# Nanobody recognition of an archaeal ribosomal protein L22

The target was 60S ribosomal protein L22 from Candidatus Lokiarchaeota archaeon.

Target sequence: MSETKTITINIKASGTTSKWKDEYTNDLMRSISEMLPHVDVNRKGNELELTAPANFSNRTIKLRIKKFLHQKGLKDKFRPVSYRADDKIGYMVIEKKIIELSYY

Starting nanobody, numbered sequentially: QVQLQESGGGLVQAGGSLRLSCAASGNTSLVLNRGWYRQAPGKEREFVAAISFGGVTDYADSVKGRFTISRDNAKNTVYLQMNSLKPEDTAVYYCASASGSYWGQGTQVTVSS

Predicted complex (target, then binder):
């Protein structure tokens, strides 16, 4: 396999007011590694750096993050959004604000 | 730093079988997802099979139905069962991480008619 790309998952939720535990980042890394035979995952602090084939659909990673959050009981607290910073592209996991998300 | 070591190559007659092993040592978290690639003389290296840490597999069309990739996570080892071997399967077989960041030395498989 000669062509690859990098997909970044930035755990923004690990910021100052976040309920994100450090172990969730390692659990997410494991979850991605368990299901995607062509993807390698390396943790760098608050980021996961994924190396995948150039033709790999980045949306697959978004769906894996959503499934992980659901399985951990975290989907009402966190969500993935598109992320671009410098030359990094991928997803950022951010905290949902109850006031912003509750209308009723 | 992680090491990948292939074994099990050799000479076999067409129609025969071989089983390759890829053992990982060192920082094995860098090579959770692994695959097999092969390179015949004068040819480009080509994908053969891949397996995720959870056991999800993928195969090149040319080997589907004949080759089976599997893993034993307790031994940090990935296997390639090669059945119904053909002369065109002759190549050096390499174990690698899924992204191609880490490679073994390769093991020769030669299939005679």
């Amino acid at each position: 396999m000669s062509e690859t790309k990098t997909i970044t998952i930035n755990i923004k939720a690990s910021g100052t007011t976040s309920k994100w535990k450090d172990e969730y980042t390692n659990d997410l890394m494991r979850s991605i590694s368990e299901m995607l035979p062509h993807v390698d995952v390396n943790r760098k602090g608050n980021e996961l750096e994924l190396t995948a084939p150039a033709n790999f659909s980045n949306r697959t990673i978004k769906l894996r993050i959503k499934k992980f959050l659901h399985q951990k009981g975290l989907k009402d607290k966190f969500r993935p959004v598109s992320y671009r910073a410098d030359d990094k592209i991928g997803y950022m996991v951010i905290e949902k604000k109850i006031i912003e998300l509750s209308y009723y | 730093q992680v090491q990948l070591q292939e074994s099990g190559g050799g000479l076999v007659q067409a129609g025969g079988s071989l089983r390759l092993s890829c053992a990982a040592s060192g920082n094995t978290s860098l090579v959770l997802n692994r695959g097999w690639y092969r390179q015949a003389p004068g040819k480009e290296r080509e994908f053969v099979a891949a397996i995720s840490f959870g056991g999800v597999t993928d195969y090149a069309d040319s080997v589907k139905g004949r080759f089976t990739i599997s893993r034993d996570n307790a031994k940090n080892t990935v296997y390639l069962q090669m059945n119904s071997l053909k002369p065109e399967d002759t190549a050096v077989y390499y174990c690698a991480s899924a992204s191609g960041s880490y490679w073994g030395q390769g093991t020769q498989v030669t299939v005679s008619s």

All structures and binding outcomes described here were computed by a predictive model rather than measured.

Round 1. Predicted binding by the S52D variant fell far below that of the parent sequence, here the starting nanobody. In CDR2, Ser52 had hydrogen-bonded to the backbone of target Glu34 and rested against Met35 and Pro37. The variant could not be placed reliably, perhaps because a carboxylate suited this close approach to the backbone poorly.

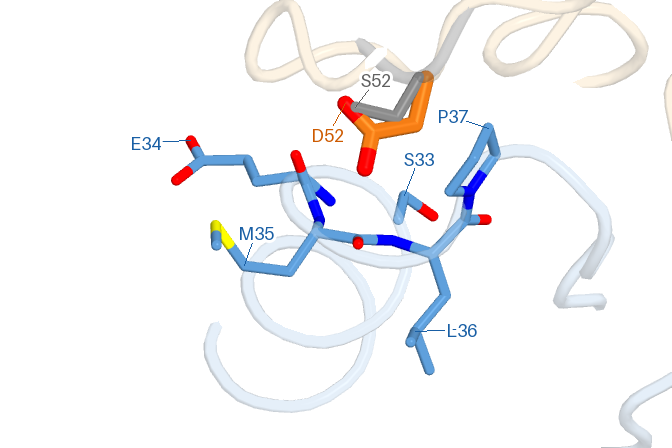
S52D overlaid on the parent pose, with the old side chain gray, the new one orange and target Ser33 to Pro37 blue. Here and below, any dashes link polar atoms that lie close in one sampled model; the text follows the consensus of the predictions, so the two can differ.

Round 2. Next came L30S in CDR1 and F53L in CDR2. Together they were predicted to help binding greatly, and the variant became the parent sequence. Leu53 kept the backbone hydrogen bond to target Ser33 and the packing against Ser33 and Glu34, and also reached Arg30. Binder position 30 only grazed target Asn42 before and after. A better fit by leucine was plausible, but neither substitution was tested alone.

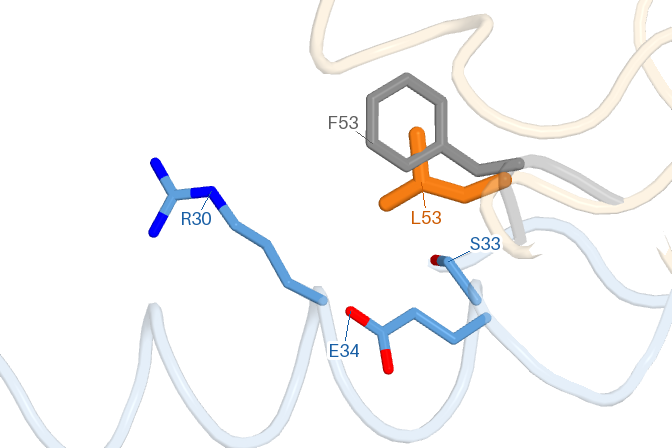
F53L beside target Arg30, Ser33 and Glu34.

Round 3. The CDR2 variant with V56I and D58E performed worse in prediction than the parent sequence and was discarded. Ile56 still lay against target Met35 and Pro37, and Glu58 still hydrogen-bonded to target His38. Binder Ser52 lost contact with Met35, while binder Asn33 gained one with Pro37. These small shifts did not clearly explain the decline.

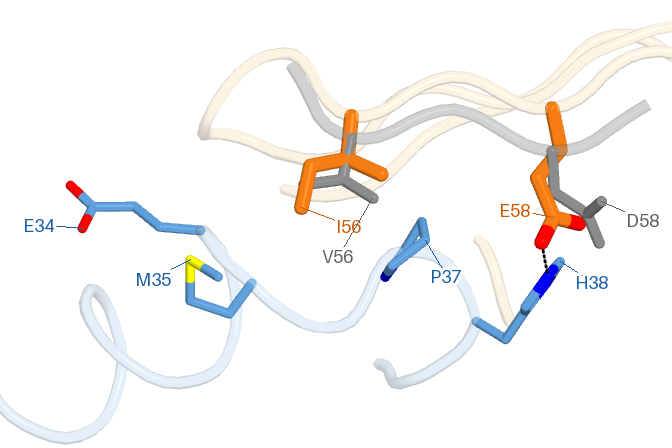
V56I and D58E beside target Met35, Pro37 and His38.

Round 4. Carrying G54Y and D58Q, the binder formed a far weaker modelled interaction than the parent sequence, with no dependable pose. Gly54 had shared a backbone hydrogen bond with target Glu34, and Asp58 had bonded to target His38. Tyrosine may have distorted the CDR2 turn, or glutamine may have suited the histidine less well.

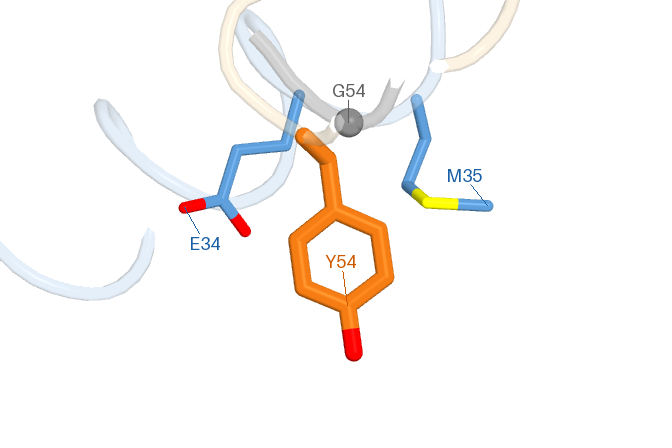
G54Y beside target Glu34 and Met35.

Round 5. The predicted affinity conferred by L32T and N33Y in CDR1 trailed that of the parent sequence by a wide margin. Asn33 had hydrogen-bonded to the target backbone at Ser33, Leu36 and Val39, and Leu32 had leaned on target Ser33. Both replacements merely brushed the target, suggesting that an aromatic ring could not stand in for the compact amide.

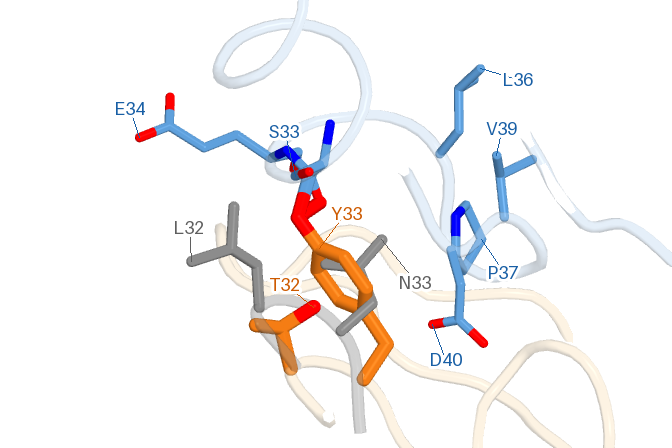
L32T and N33Y beside target Ser33, Leu36, Pro37, Val39 and Asp40.

Round 6. Per the model, A98N and S99F in CDR3 probably impaired recognition severely. Ala98 and Ser99 had both held target Asp40 through backbone hydrogen bonds, and the serine hydroxyl had added another. No convincing binding mode emerged, so the effects of added bulk and the missing hydroxyl could not be separated.

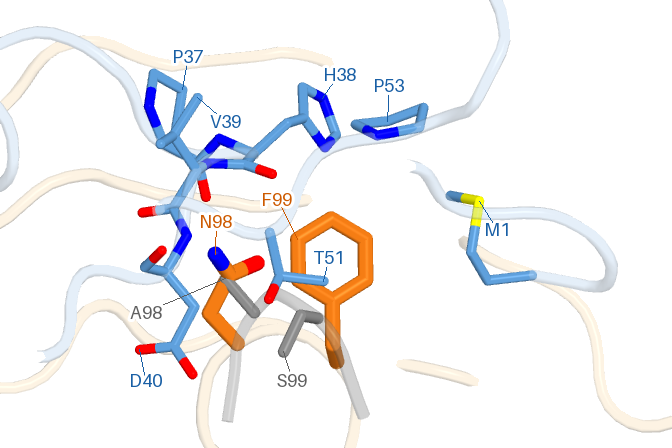
A98N and S99F beside target His38, Val39, Asp40 and Thr51.

Round 7. Computed binding by the variant with N33W and L53S lagged far behind that of the parent sequence. Trp33 made no lasting contact. Ser53 formed new hydrogen bonds to target Ser33 and Glu34, and binder Arg34 gained a salt bridge with target Asp40. These apparently could not repay the loss of the asparagine's bonds and the leucine's packing.

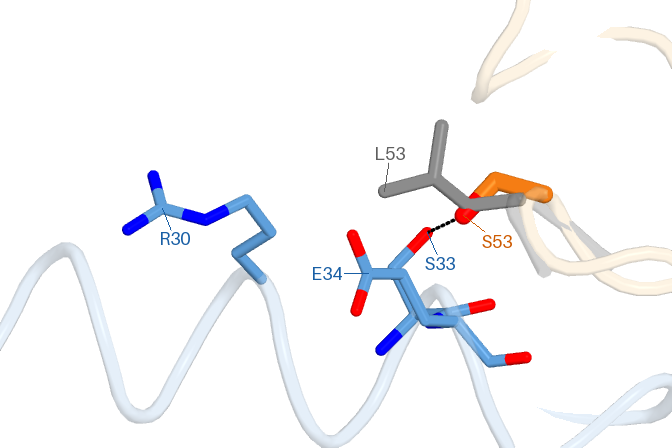
L53S beside target Arg30, Ser33 and Glu34.

Round 8. The next substitution was S52L. It was predicted to hurt binding badly and left the pose uncertain. Since a charged and a hydrophobic replacement had both failed, the site beside target Glu34, Met35 and Pro37 probably required serine's small size, its hydroxyl, or both.

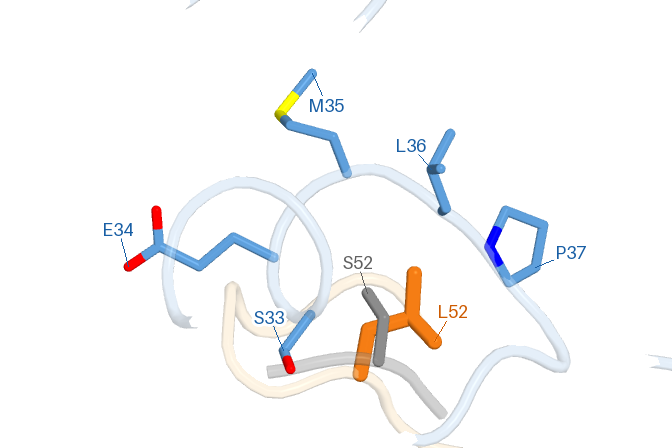
S52L beside target Ser33 to Pro37.

Round 9. The variant with N33Q and L53H performed worse in the model than the parent sequence. Gln33 retained only the bond to target Val39 from asparagine's network, and His53 lacked leucine's packing against target Arg30 and Glu34. An amide longer by one methylene seemed a poorer match for the target backbone, although histidine may have shared responsibility.

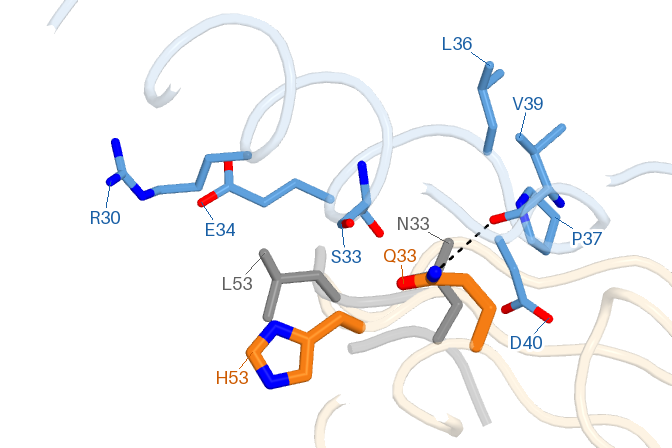
N33Q and L53H beside target Arg30, Ser33, Glu34, Pro37 and Val39.

Round 10. With V56N, the binder formed a weaker predicted interaction than the parent sequence. Asn56 gained a hydrogen bond to the backbone of target Met35 but gave up valine's packing against Met35 and Pro37. Covering this nonpolar patch was probably worth more than a polar bond made in competition with water.

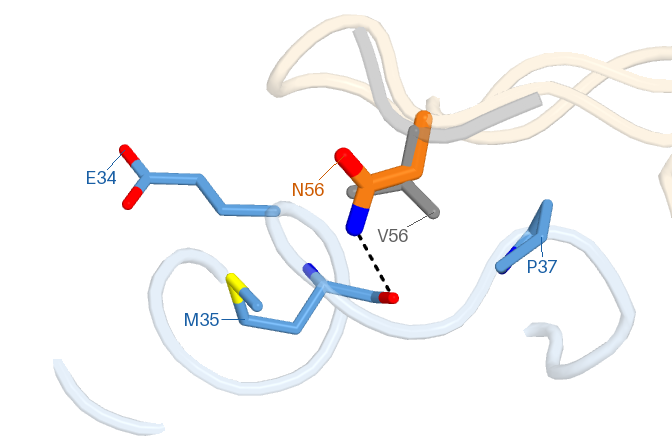
V56N beside target Glu34, Met35 and Pro37.

Round 11. The predicted affinity conferred by S99Q exceeded that of the parent sequence, and the substitution was carried forward. Gln99 surrendered serine's side-chain bond to target Asp40 but kept the backbone one. It also bonded to the backbone of target His38 and extended its packing to target Ala52, gains that likely reflected its longer reach.

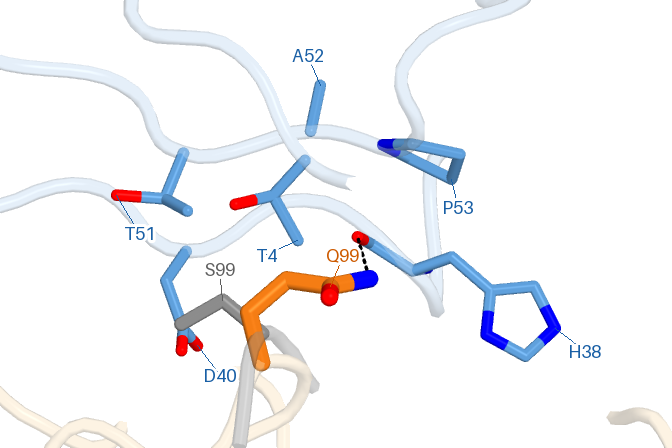
S99Q beside target His38, Asp40, Thr51 and Ala52.

Round 12. According to the model, S29D in CDR1 probably left recognition about unchanged, and it was not retained. Ser29 had scarcely met the target, whereas Asp29 lay against target Met29 and formed a salt bridge with Arg30. The cost of desolvating the charges may have cancelled their attraction.

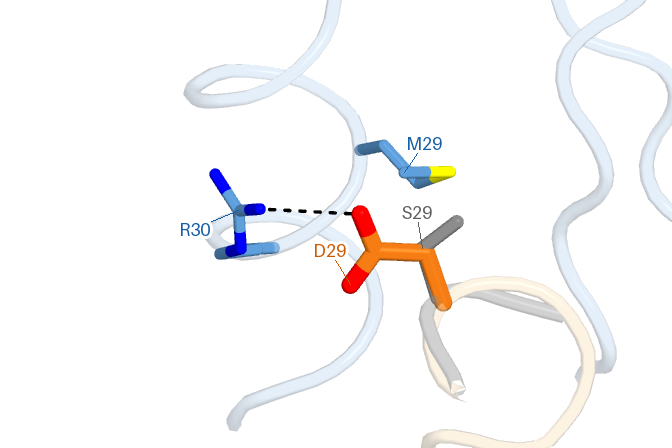
S29D beside target Met29 and Arg30.

Round 13. Modelled binding by the variant with S97Y and A98W fell far short of that of the parent sequence. Both CDR3 positions lost their hydrogen bonds to target Asp40. Tyr97 found no stable partner, and Trp98 lay against target Asp40 and Asn42 instead of His38. The two rings were probably too bulky to preserve the loop's fit.

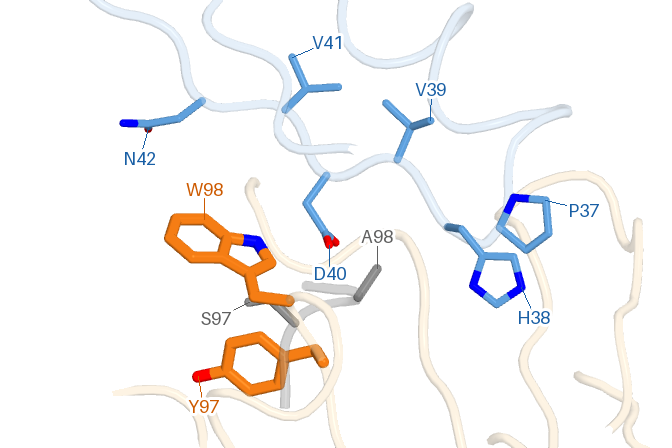
S97Y and A98W beside target Pro37 to Asn42.

Round 14. A98P and S101I followed. They were predicted to help binding, and both entered the parent sequence. Pro98, lacking an amide hydrogen, lost alanine's backbone bond to target Asp40 but nestled against Pro37, His38 and Asp40. Ile101 packed against target Asp40 and Thr51, where serine had made little contact, and binder Tyr102 gained a hydrogen bond to target Asn42. Broader packing and a stiffer CDR3 may both have contributed.

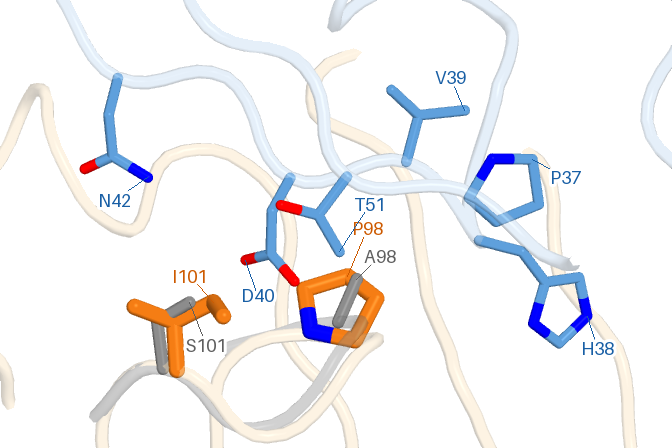
A98P and S101I beside target Pro37, His38, Asp40, Asn42 and Thr51.

Round 15. The variant with G54N and D58T was predicted to perform worse than the parent sequence. Asn54 kept the backbone bond to target Glu34, Thr58 still bonded to target His38, and both added packing. Binder Phe47, in the framework, lost its contact with His38, but the contacts otherwise offered little explanation.

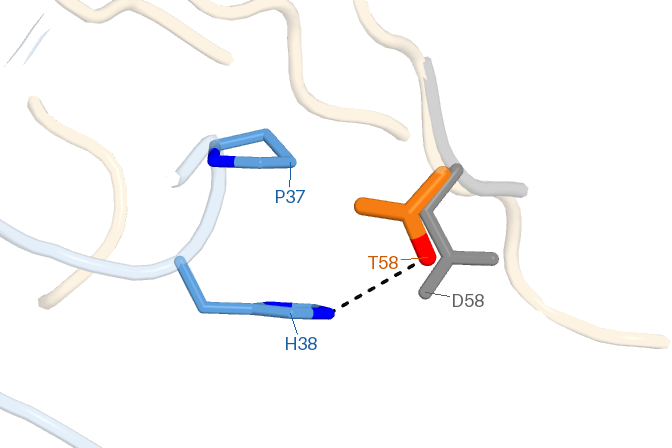
D58T beside target Pro37 and His38.

Round 16. Carrying L32G and Y102D, the binder formed a far weaker computed interaction than the parent sequence. Leu32 had rested against target Arg30 and Ser33, while Tyr102 had packed against and bonded to target Asn42. Neither replacement held any persistent contact, and either loss could have mattered.

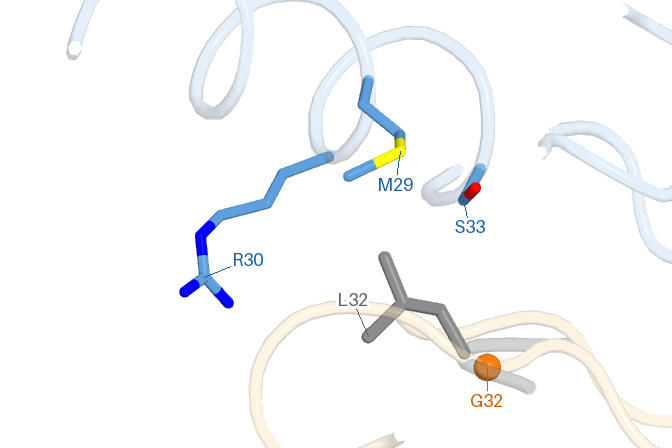
L32G beside target Met29, Arg30 and Ser33.

The best design arose in round 14 and carried L30S, F53L, A98P, S99Q and S101I. Its interface was confidently modelled, and its predicted binding far surpassed that of the starting nanobody.

Final sequence: QVQLQESGGGLVQAGGSLRLSCAASGNTSSVLNRGWYRQAPGKEREFVAAISLGGVTDYADSVKGRFTISRDNAKNTVYLQMNSLKPEDTAVYYCASPQGIYWGQGTQVTVSS

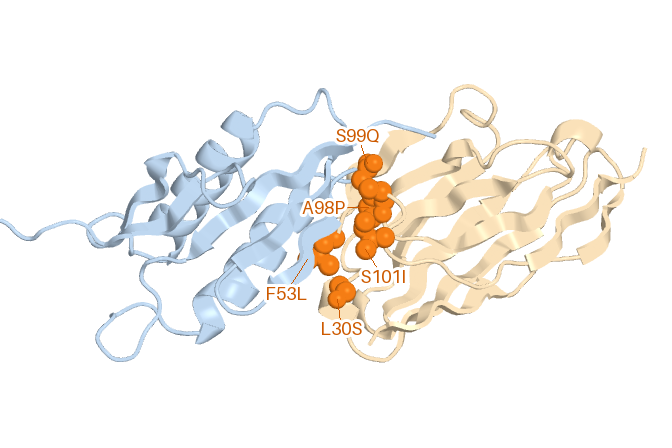
The final complex, with the target pale blue, the binder pale orange and the substituted side chains as orange spheres.

The predictions favored a binder that gripped the target from Ser33 to Asp40 with short polar side chains: Asn33 and Ser52 on the target backbone, Asp58 at His38 and Ser97 at Asp40. Around these, they favored aliphatic packing, with binder Leu32 and Leu53 on the helix bearing target Arg30 and Ser33, and binder Val56 over Met35 and Pro37. Glycine remained preferred at binder position 54. In CDR3, the best arrangement combined the long polar reach of Gln99 with the Pro98 and Ile101 pair, and kept Tyr102 against target Asn42.

The predictions disfavored enlarging binder Ser52 or making Val56 polar. Variants that replaced Asn33 or Asp58, shrank Leu32, or put aromatic rings at binder positions 54 or 97 to 99 also fared worse, although each carried a second substitution. A new hydrogen bond or salt bridge did not reliably improve predicted binding, particularly when existing packing was lost.